The target is a MarR family transcriptional regulator.

Target sequence: MHSTQSPKSANTAGASRRSPPDWLQLDQQLCFALYASSLAMTKLYKPLLAPLGLTYPQYLVMLVLWEQDGISVSALGQRLSLDSGTLTPLLKRLEAAALISRQRAKDDERRVDIGLTPAGKALRAQAKSIPHELACASACSLEEISSLTKRLHALRLELSKAQASD

Starting minibinder: GLSRKEQKKELRRIMDPIFDEMNKIFDELGDDIDEDDEDLEAYQEALDNYVLFKMRFNYWMSL

Computed backbone of the complex, before any changes:
Amino acid sequence: MHSTQSPKSANTAGASRRSPPDWLQLDQQLCFALYASSLAMTKLYKPLLAPLGLTYPQYLVMLVLWEQDGISVSALGQRLSLDSGTLTPLLKRLEAAALISRQRAKDDERRVDIGLTPAGKALRAQAKSIPHELACASACSLEEISSLTKRLHALRLELSKAQASD
Amino acid sequence: GLSRKEQKKELRRIMDPIFDEMNKIFDELGDDIDEDDEDLEAYQEALDNYVLFKMRFNYWMSL
């Protein structure tokens, strides 16, 4: 059914039958849209990461290690918002794949440091295609992805301000 | 009603023992799974979902 909008004039008799969106519809819920998009994005990464032998959380760990080889488990956890107990089984999988090594520090038995193996270092070159492949698979340009990322960062900052006011 | 800070504290009190047990289960089960185990793919999928959930939970708690 078409809108009965007639002239563009604001004074066209207020006969407009437009009503505000029903904000209690699921399709109007930003929180659900973000949730569903996050799940879809993770699923999209799966075929892209399979040739590298990585799952998505493993890929996130490798991204940090490619920036900071030799990082401690505690510092890696700070980067990923994870505790060491949650990280340990994930890191064991990467170690079993021969991509990383874990070594207990000689001067602090509580600290475990994580190093890239030669295979783990070499894998970075294969991963360089992932951002472009993601853009192609999502039907988004890299510019669109960058713009969306910036808007999501801005939204996150505003939501953080709202939480701090409690 | 409880303040937001008090609600988060109560949620951590409830959830932290559960997370400790889940960490233990994934660690112990992972030690029993070989690289050619038929259950490896299912284990990794479950672990990955748990890790992603923990990232979300921890982010929310930091707000």
């Amino acid at each position: 059914m078409h809108s009965t909008q007639s002239p563009k004039s604001a004074n066209t008799a207020g006969a407009s039958r437009r009503s505000p969106p029903d904000w209690l519809q699921l399709d109007q819920q930003l929180c659900f849209a973000l949730y569903a998009s996050s799940l879809a994005m993770t699923k999209l990464y799966k075929p892209l990461l399979a040739p590298l032998g990585l799952t998505y959380p493993q890929y996130l760990v490798m991204l940090v290690l490619w920036e900071q080889d030799g990082i401690s488990v505690s510092a890696l956890g700070q980067r990923l918002s994870l505790d060491s107990g949650t990280l340990t089984p994930l890191l064991k999988r990467l170690e079993a794949a021969a991509l990383i090594s874990r070594q207990r520090a000689k001067d602090d038995e509580r600290r475990v440091d994580i190093g890239l193996t030669p295979a783990g270092k070499a894998l970075r070159a294969q991963a360089k295609s992932i951002p472009h492949e993601l853009a192609c698979a999502s039907a988004c340009s890299l510019e669109e992805i960058s713009s969306l990322t910036k808007r999501l960062h801005a939204l996150r900052l505003e939501l953080s301000k709202a939480q701090a006011s409690d | 009603g409880l303040s937001r800070k008090e609600q988060k504290k109560e949620l951590r009190r409830i959830m932290d023992p559960i997370f400790d047990e889940m960490n233990k289960i994934f660690d112990e089960l992972g030690d029993d799974i070989d690289e050619d185990d038929e259950d490896l793919e299912a284990y990794q999928e479950a672990l990955d979902n748990y890790v992603l959930f923990k990232m979300r939970f921890n982010y929310w708690m930091s707000l």

All structures and binding effects described here are computed and would need to be confirmed by experiment.

## Design 1: D31→W

The D31→W variant is predicted to associate with the target less readily than the starting binder, which serves as the template. In the binder's first helix, D31 forms a salt bridge with target K92. Tryptophan only grazes that lysine, and binder Q44 also loses its hydrogen bond to target Q58. The missing charge pair probably accounts for the decline.

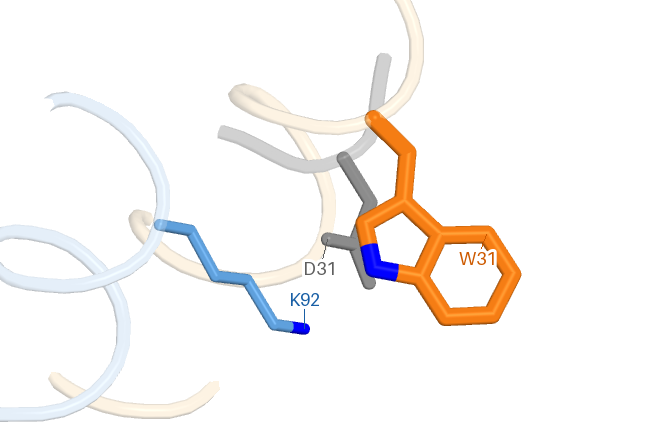
D31→W beside target K92, with the old side chain in gray, the new one in orange and the target in blue. Dashes in these pictures mark polar contacts in a single prediction; the description keeps to bonds found in a majority of the models.

## Design 2: V51→T

Engineered into the template, V51→T loosens predicted binding. Valine, in the second helix, rests against target P57 and L82. Threonine keeps these contacts, although binder L63 leaves target Q163. The two side chains are similar in shape, so the likely cost is placing a hydroxyl among nonpolar neighbors.

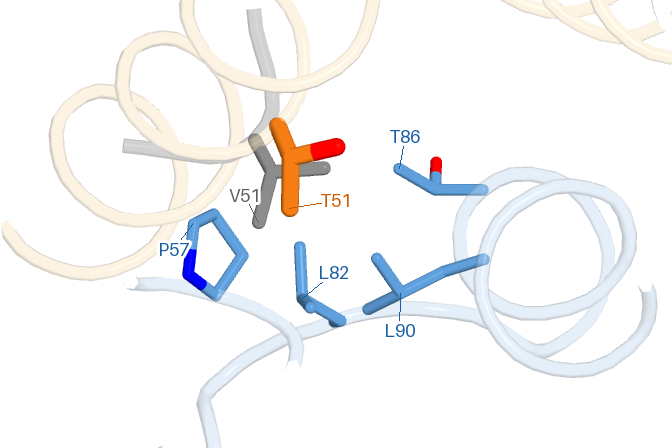
V51→T with target P57, L82, T86 and L90.

## Design 3: D27→W

With D27→W, predicted affinity goes down. D27, a turn away from D31, also pairs with target K92. Tryptophan lies against target T88 and K92, but this added surface apparently cannot replace the salt bridge.

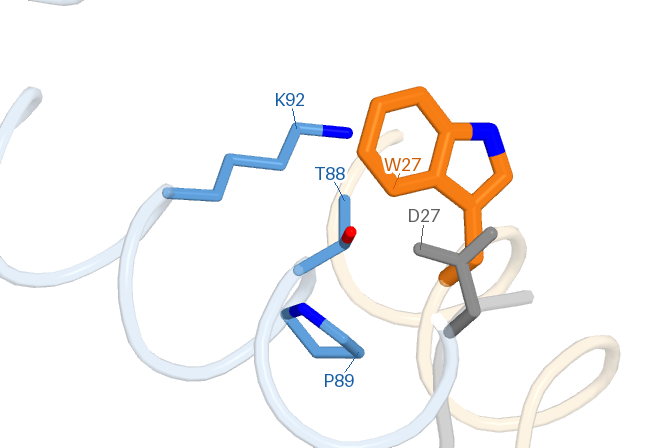
D27→W with target T88, P89 and K92.

## Design 4: M55→Y

M55→Y is computed to be highly detrimental. From the second helix, methionine reaches a hydrophobic patch of target L60, L80 and L82. Tyrosine contacts target L80 and S81 instead, and binder Q44, Y50 and N58 all lose interactions. A rigid ring with a polar tip seems to fit poorly where a flexible, nonpolar chain did well.

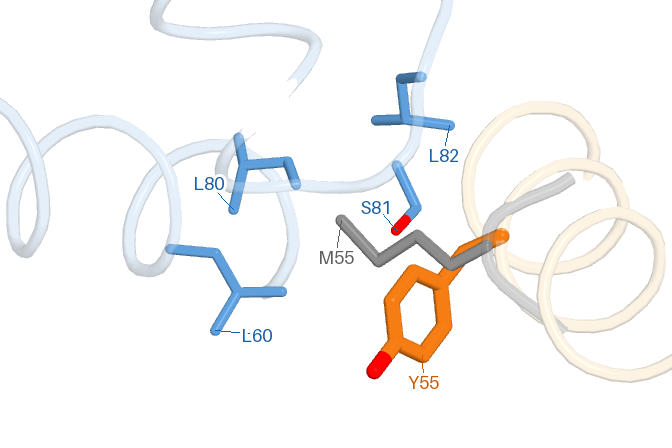
M55→Y with target L60, L80, S81 and L82.

## Design 5: L63→Y

L63→Y leaves predicted binding much as it is. The binder's C-terminal leucine touches target Q163, and tyrosine keeps that contact while reaching target S160. This extra contact brings no evident benefit, so the template retains leucine.

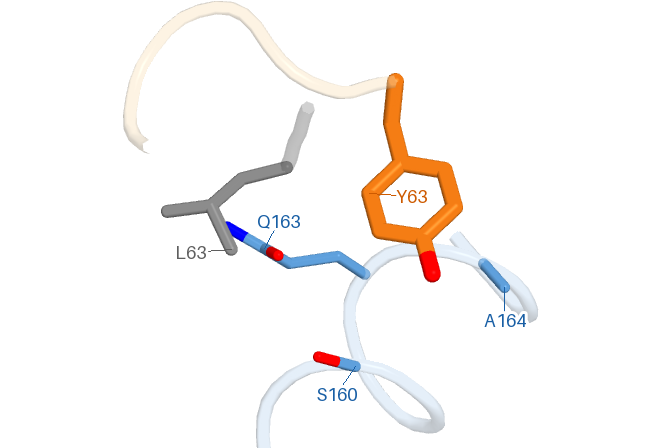
L63→Y with target S160, Q163 and A164, the old binder laid onto the new pose.

## Design 6: D27→H

The D27→H variant is expected to associate less readily than the template. Histidine touches target K92 and hydrogen-bonds to it, while binder N23 loses its hydrogen bond to target D83. Being mostly neutral, histidine is probably a weaker partner for lysine than aspartate is.

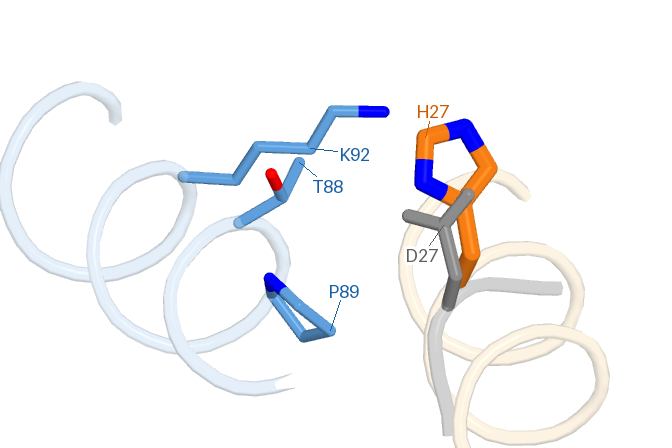
D27→H with target T88, P89 and K92.

## Design 7: L47→F

Introducing L47→F roughly preserves predicted binding. Leucine, in the second helix, sits against target P89, and phenylalanine extends to target L90 as well. Meanwhile binder F26 leaves target P89, L52 leaves target P57, and Q44 loses its bond to target Q58. The gain and losses may cancel, and leucine stays.

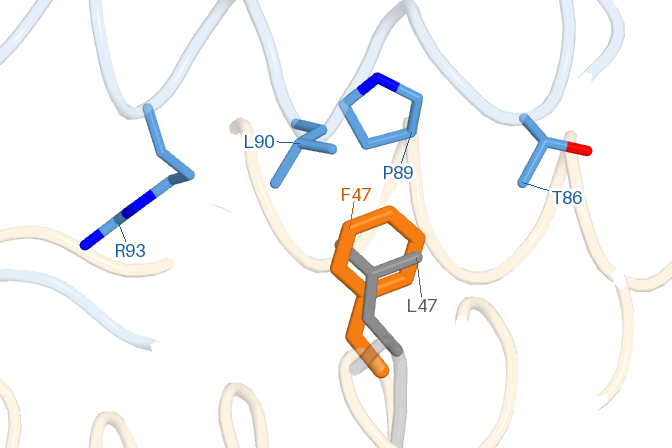
L47→F with target T86, P89, L90 and R93.

## Design 8: L63→R

With L63→R, predicted affinity falls sharply. Arginine still touches target Q163. Elsewhere, binder E45 gains a salt bridge to target K46, and Q44 loses its bond to target Q58. These changes do not explain so large a drop. Since tyrosine is tolerated here, the positive charge may be responsible.

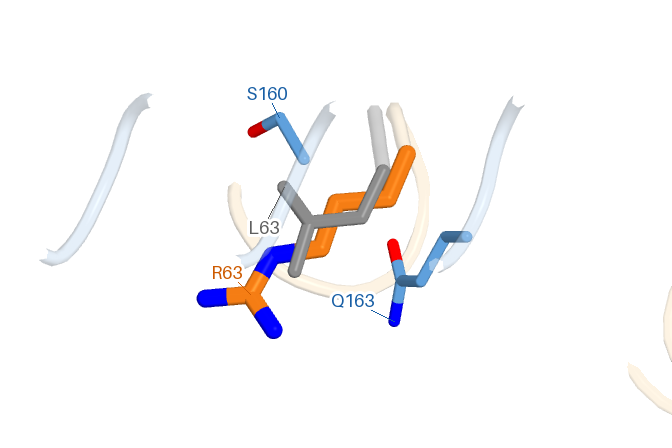
L63→R with target S160 and Q163.

## Design 9: M55→H

The computed effect of M55→H is strongly detrimental. Histidine hydrogen-bonds to the backbone of target L80 but gives up methionine's packing against the leucine patch, and binder L63 leaves target Q163. A polar bond appears to be a poor exchange for covering this hydrophobic surface.

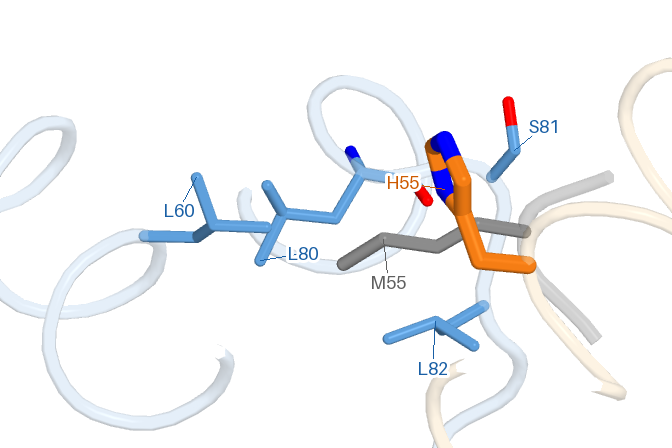
M55→H with target L60, L80, S81 and L82.

## Design 10: M55→T

M55→T greatly weakens predicted binding. The model cannot place this variant on the target with confidence, so its contacts cannot be interpreted. Threonine is short and polar, and plausibly makes an inadequate partner for the leucines that methionine covers.

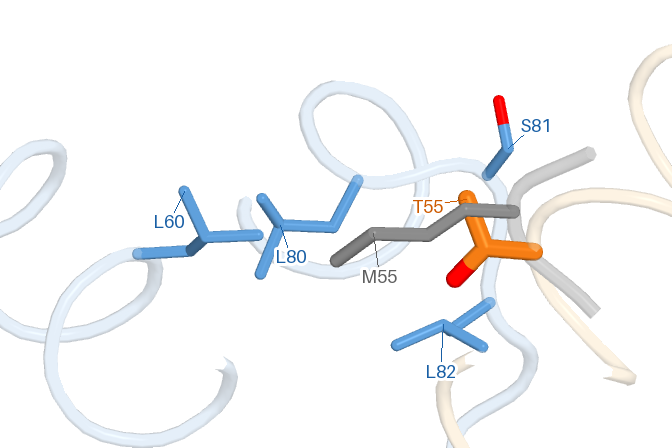
M55→T, in an uncertain pose, with target L60, L80, S81 and L82.

## Design 11: G30→Y

The G30→Y variant is predicted to associate far less readily than the template. Glycine, in the first helix, just brushes target R93, whereas tyrosine presses against target K92 and R93. Binder R4 gains a salt bridge to target D166, but D31 loses its bridge to target K92, and the Q44 and L63 contacts also disappear. The ring probably crowds a close approach that glycine permits.

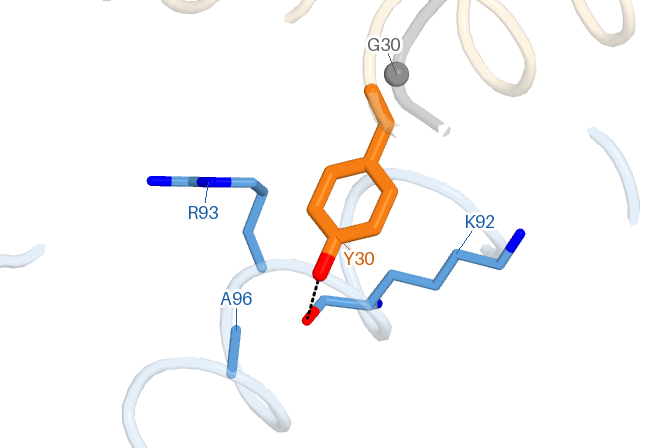
G30→Y with target K92, R93 and A96.

## Design 12: D27→G

Built into the template, D27→G loosens predicted binding. Glycine makes only glancing contact with target P89 and K92, and binder N23 loses its bond to target D83. Large, polar and minimal replacements have now all fallen short of D27, which points to their shared lack of a negative charge.

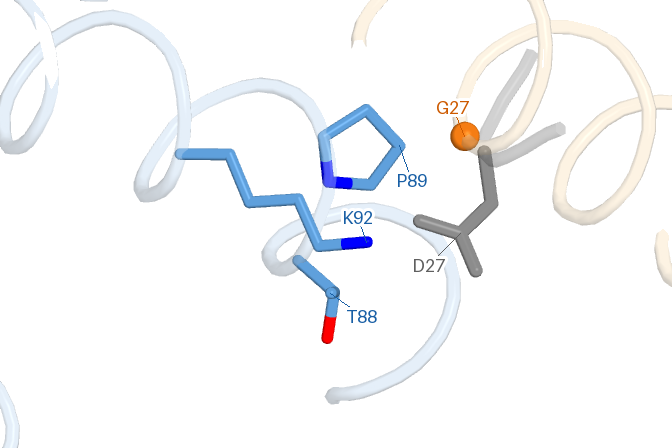
D27→G with target T88, P89 and K92.

## Design 13: K54→F

With K54→F, predicted affinity drops steeply. Lysine, in the second helix, forms a salt bridge with target D83 and both touches and hydrogen-bonds to target T86. Phenylalanine lies against target L82, D83 and T86 but can make neither polar interaction. Binder N23 gains packing with T86 and loses its bond to D83. Leaving that carboxylate beside a ring, without its partners, is probably costly.

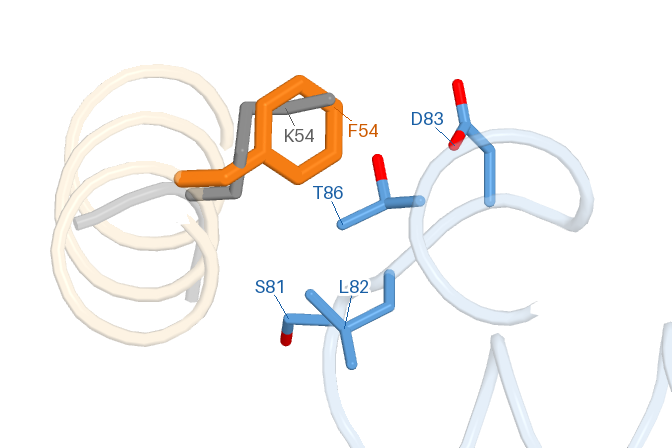
K54→F with target S81, L82, D83 and T86.

## Design 14: D48→S

D48→S is computed to be beneficial. In the second helix, aspartate hydrogen-bonds to target T55 and touches T55 and P57, while serine keeps only the P57 contact. Binder E45 gains a salt bridge to target K46 and L47 reaches target L90, though N23 loses its bond to target D83. A smaller, uncharged residue may let the helix settle closer and avoid the cost of partly burying a carboxylate. This variant becomes the template.

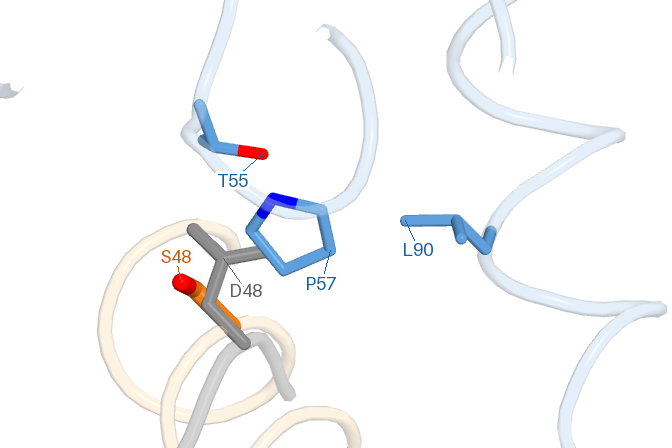
D48→S with target T55, P57 and L90.

## Design 15: K54→R

K54→R leaves predicted binding essentially unchanged. Arginine reproduces lysine's salt bridge to target D83 and its hydrogen bond and packing with target T86. Taken with the phenylalanine result, this suggests that the site needs a positively charged hydrogen-bond donor and accepts either one. The template keeps lysine.

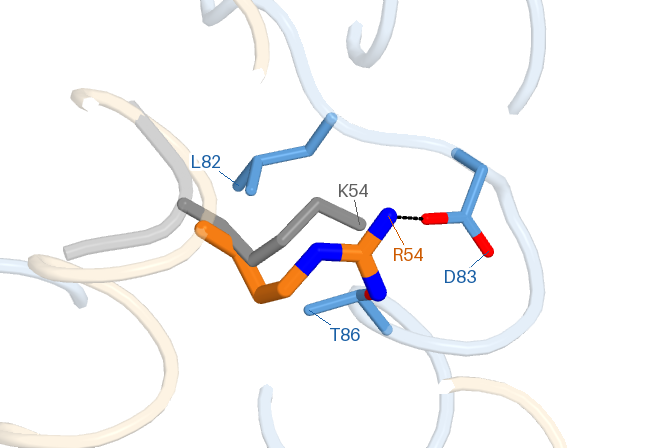
K54→R with target L82, D83 and T86.

## Design 16: L47→V

The L47→V variant is expected to associate less readily than the template. Leucine now rests against target P89 and L90, and the shorter valine scarcely reaches either. Because phenylalanine was tolerated earlier, the position seems to require a nonpolar side chain long enough to span the gap.

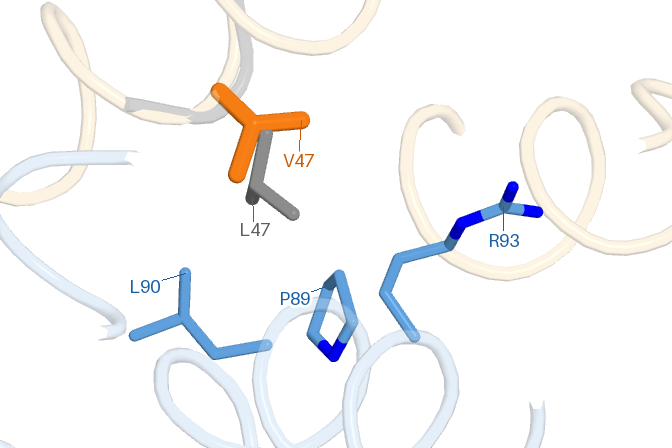
L47→V with target P89, L90 and R93.

## Design 17: L40→Y

Placed in the template, L40→Y loosens predicted binding. Leucine, in the second helix, only skims target R93, and tyrosine makes no consistent target contact. However, binder E35 loses its salt bridge to target R93 and its contact with target A96, and Q44 loses its bond to target Q58. The damage may be indirect, through a shift in the loop carrying E35.

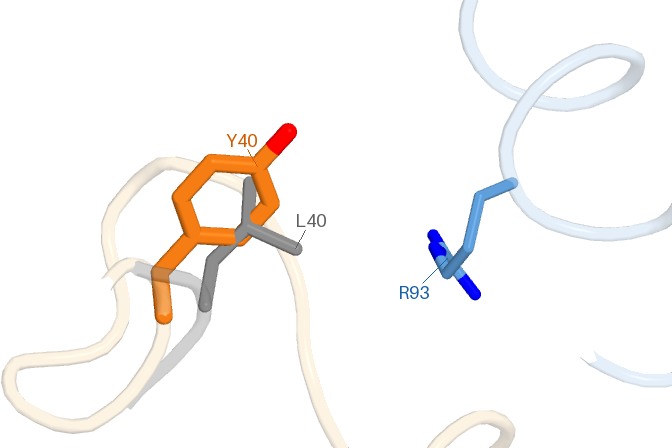
L40→Y with target R93.

## Design 18: Y59→I

With Y59→I, predicted affinity goes up. Tyrosine, late in the second helix, lies against target R156 and hydrogen-bonds to it, whereas isoleucine has only faint contact with target S81 and R156. The contacts do not explain the improvement, though removing the ring might ease the fit nearby. The mutation joins D48→S in the template.

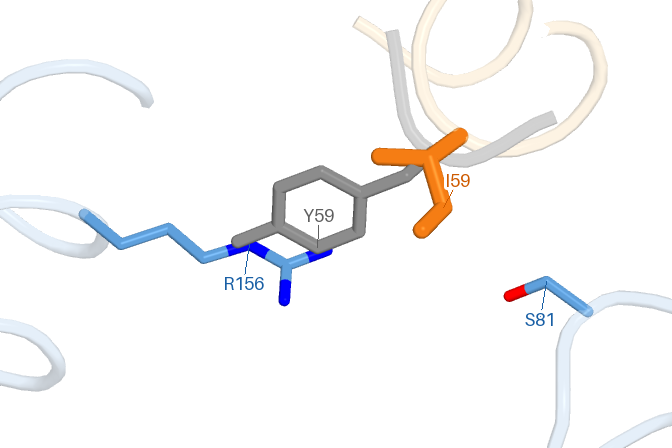
Y59→I with target S81 and R156.

## Design 19: M55→I

M55→I is computed to be largely inconsequential. Of the target leucines that methionine touches, isoleucine retains only L82, while binder S48 gains a hydrogen bond to target T55. Although tested in a later template than tyrosine, histidine and threonine, it suggests that aliphatic character matters more here than covering the whole patch. Methionine is kept.

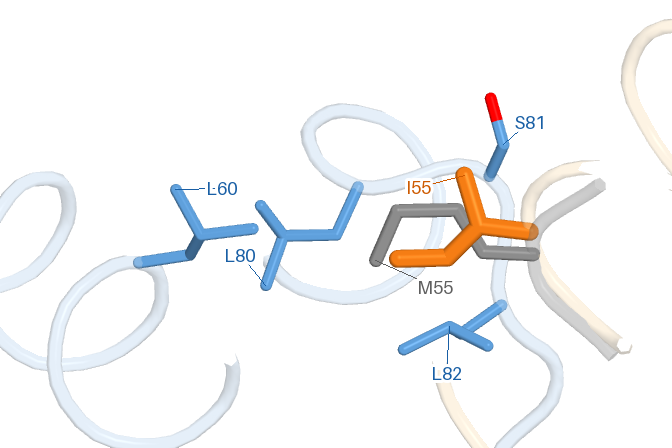
M55→I with target L60, L80, S81 and L82.

## The resulting binder

The best design is D48→S + Y59→I, which is predicted to bind far better than the starting binder and has a confidently modelled interface.

Final sequence: GLSRKEQKKELRRIMDPIFDEMNKIFDELGDDIDEDDEDLEAYQEALSNYVLFKMRFNIWMSL

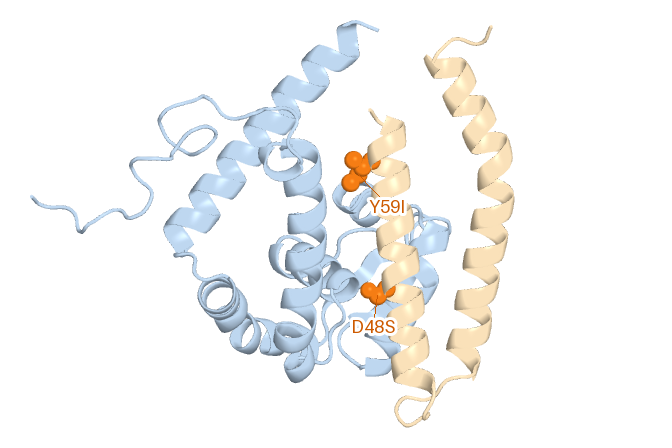
The final complex, with the target in pale blue, the binder in pale orange and the side chains of D48→S + Y59→I as orange spheres.

The predictions favor a nonpolar stripe along the binder's second helix. Position 47 suits leucine or phenylalanine against target P89 and L90, position 51 suits valine against target P57 and L82, and position 55 suits methionine or isoleucine at the target's leucine patch. Shortening position 47, adding a hydroxyl at 51, or putting a polar or aromatic residue at 55 is disfavored.

Around this stripe, they favor complementary charges: aspartates at binder positions 27 and 31 for target K92, and lysine or arginine at 54 for target D83 and T86. Binder E35 and E45 also pair with target R93 and K46, though neither was mutated. None of the aromatic replacements makes up for a lost salt bridge.

Elsewhere, the predictions prefer serine to aspartate at 48 and isoleucine to tyrosine at 59, even though each gives up a hydrogen bond. They favor keeping glycine at 30 and leucine at 40, and avoiding tyrosine at either of those positions and arginine at 63.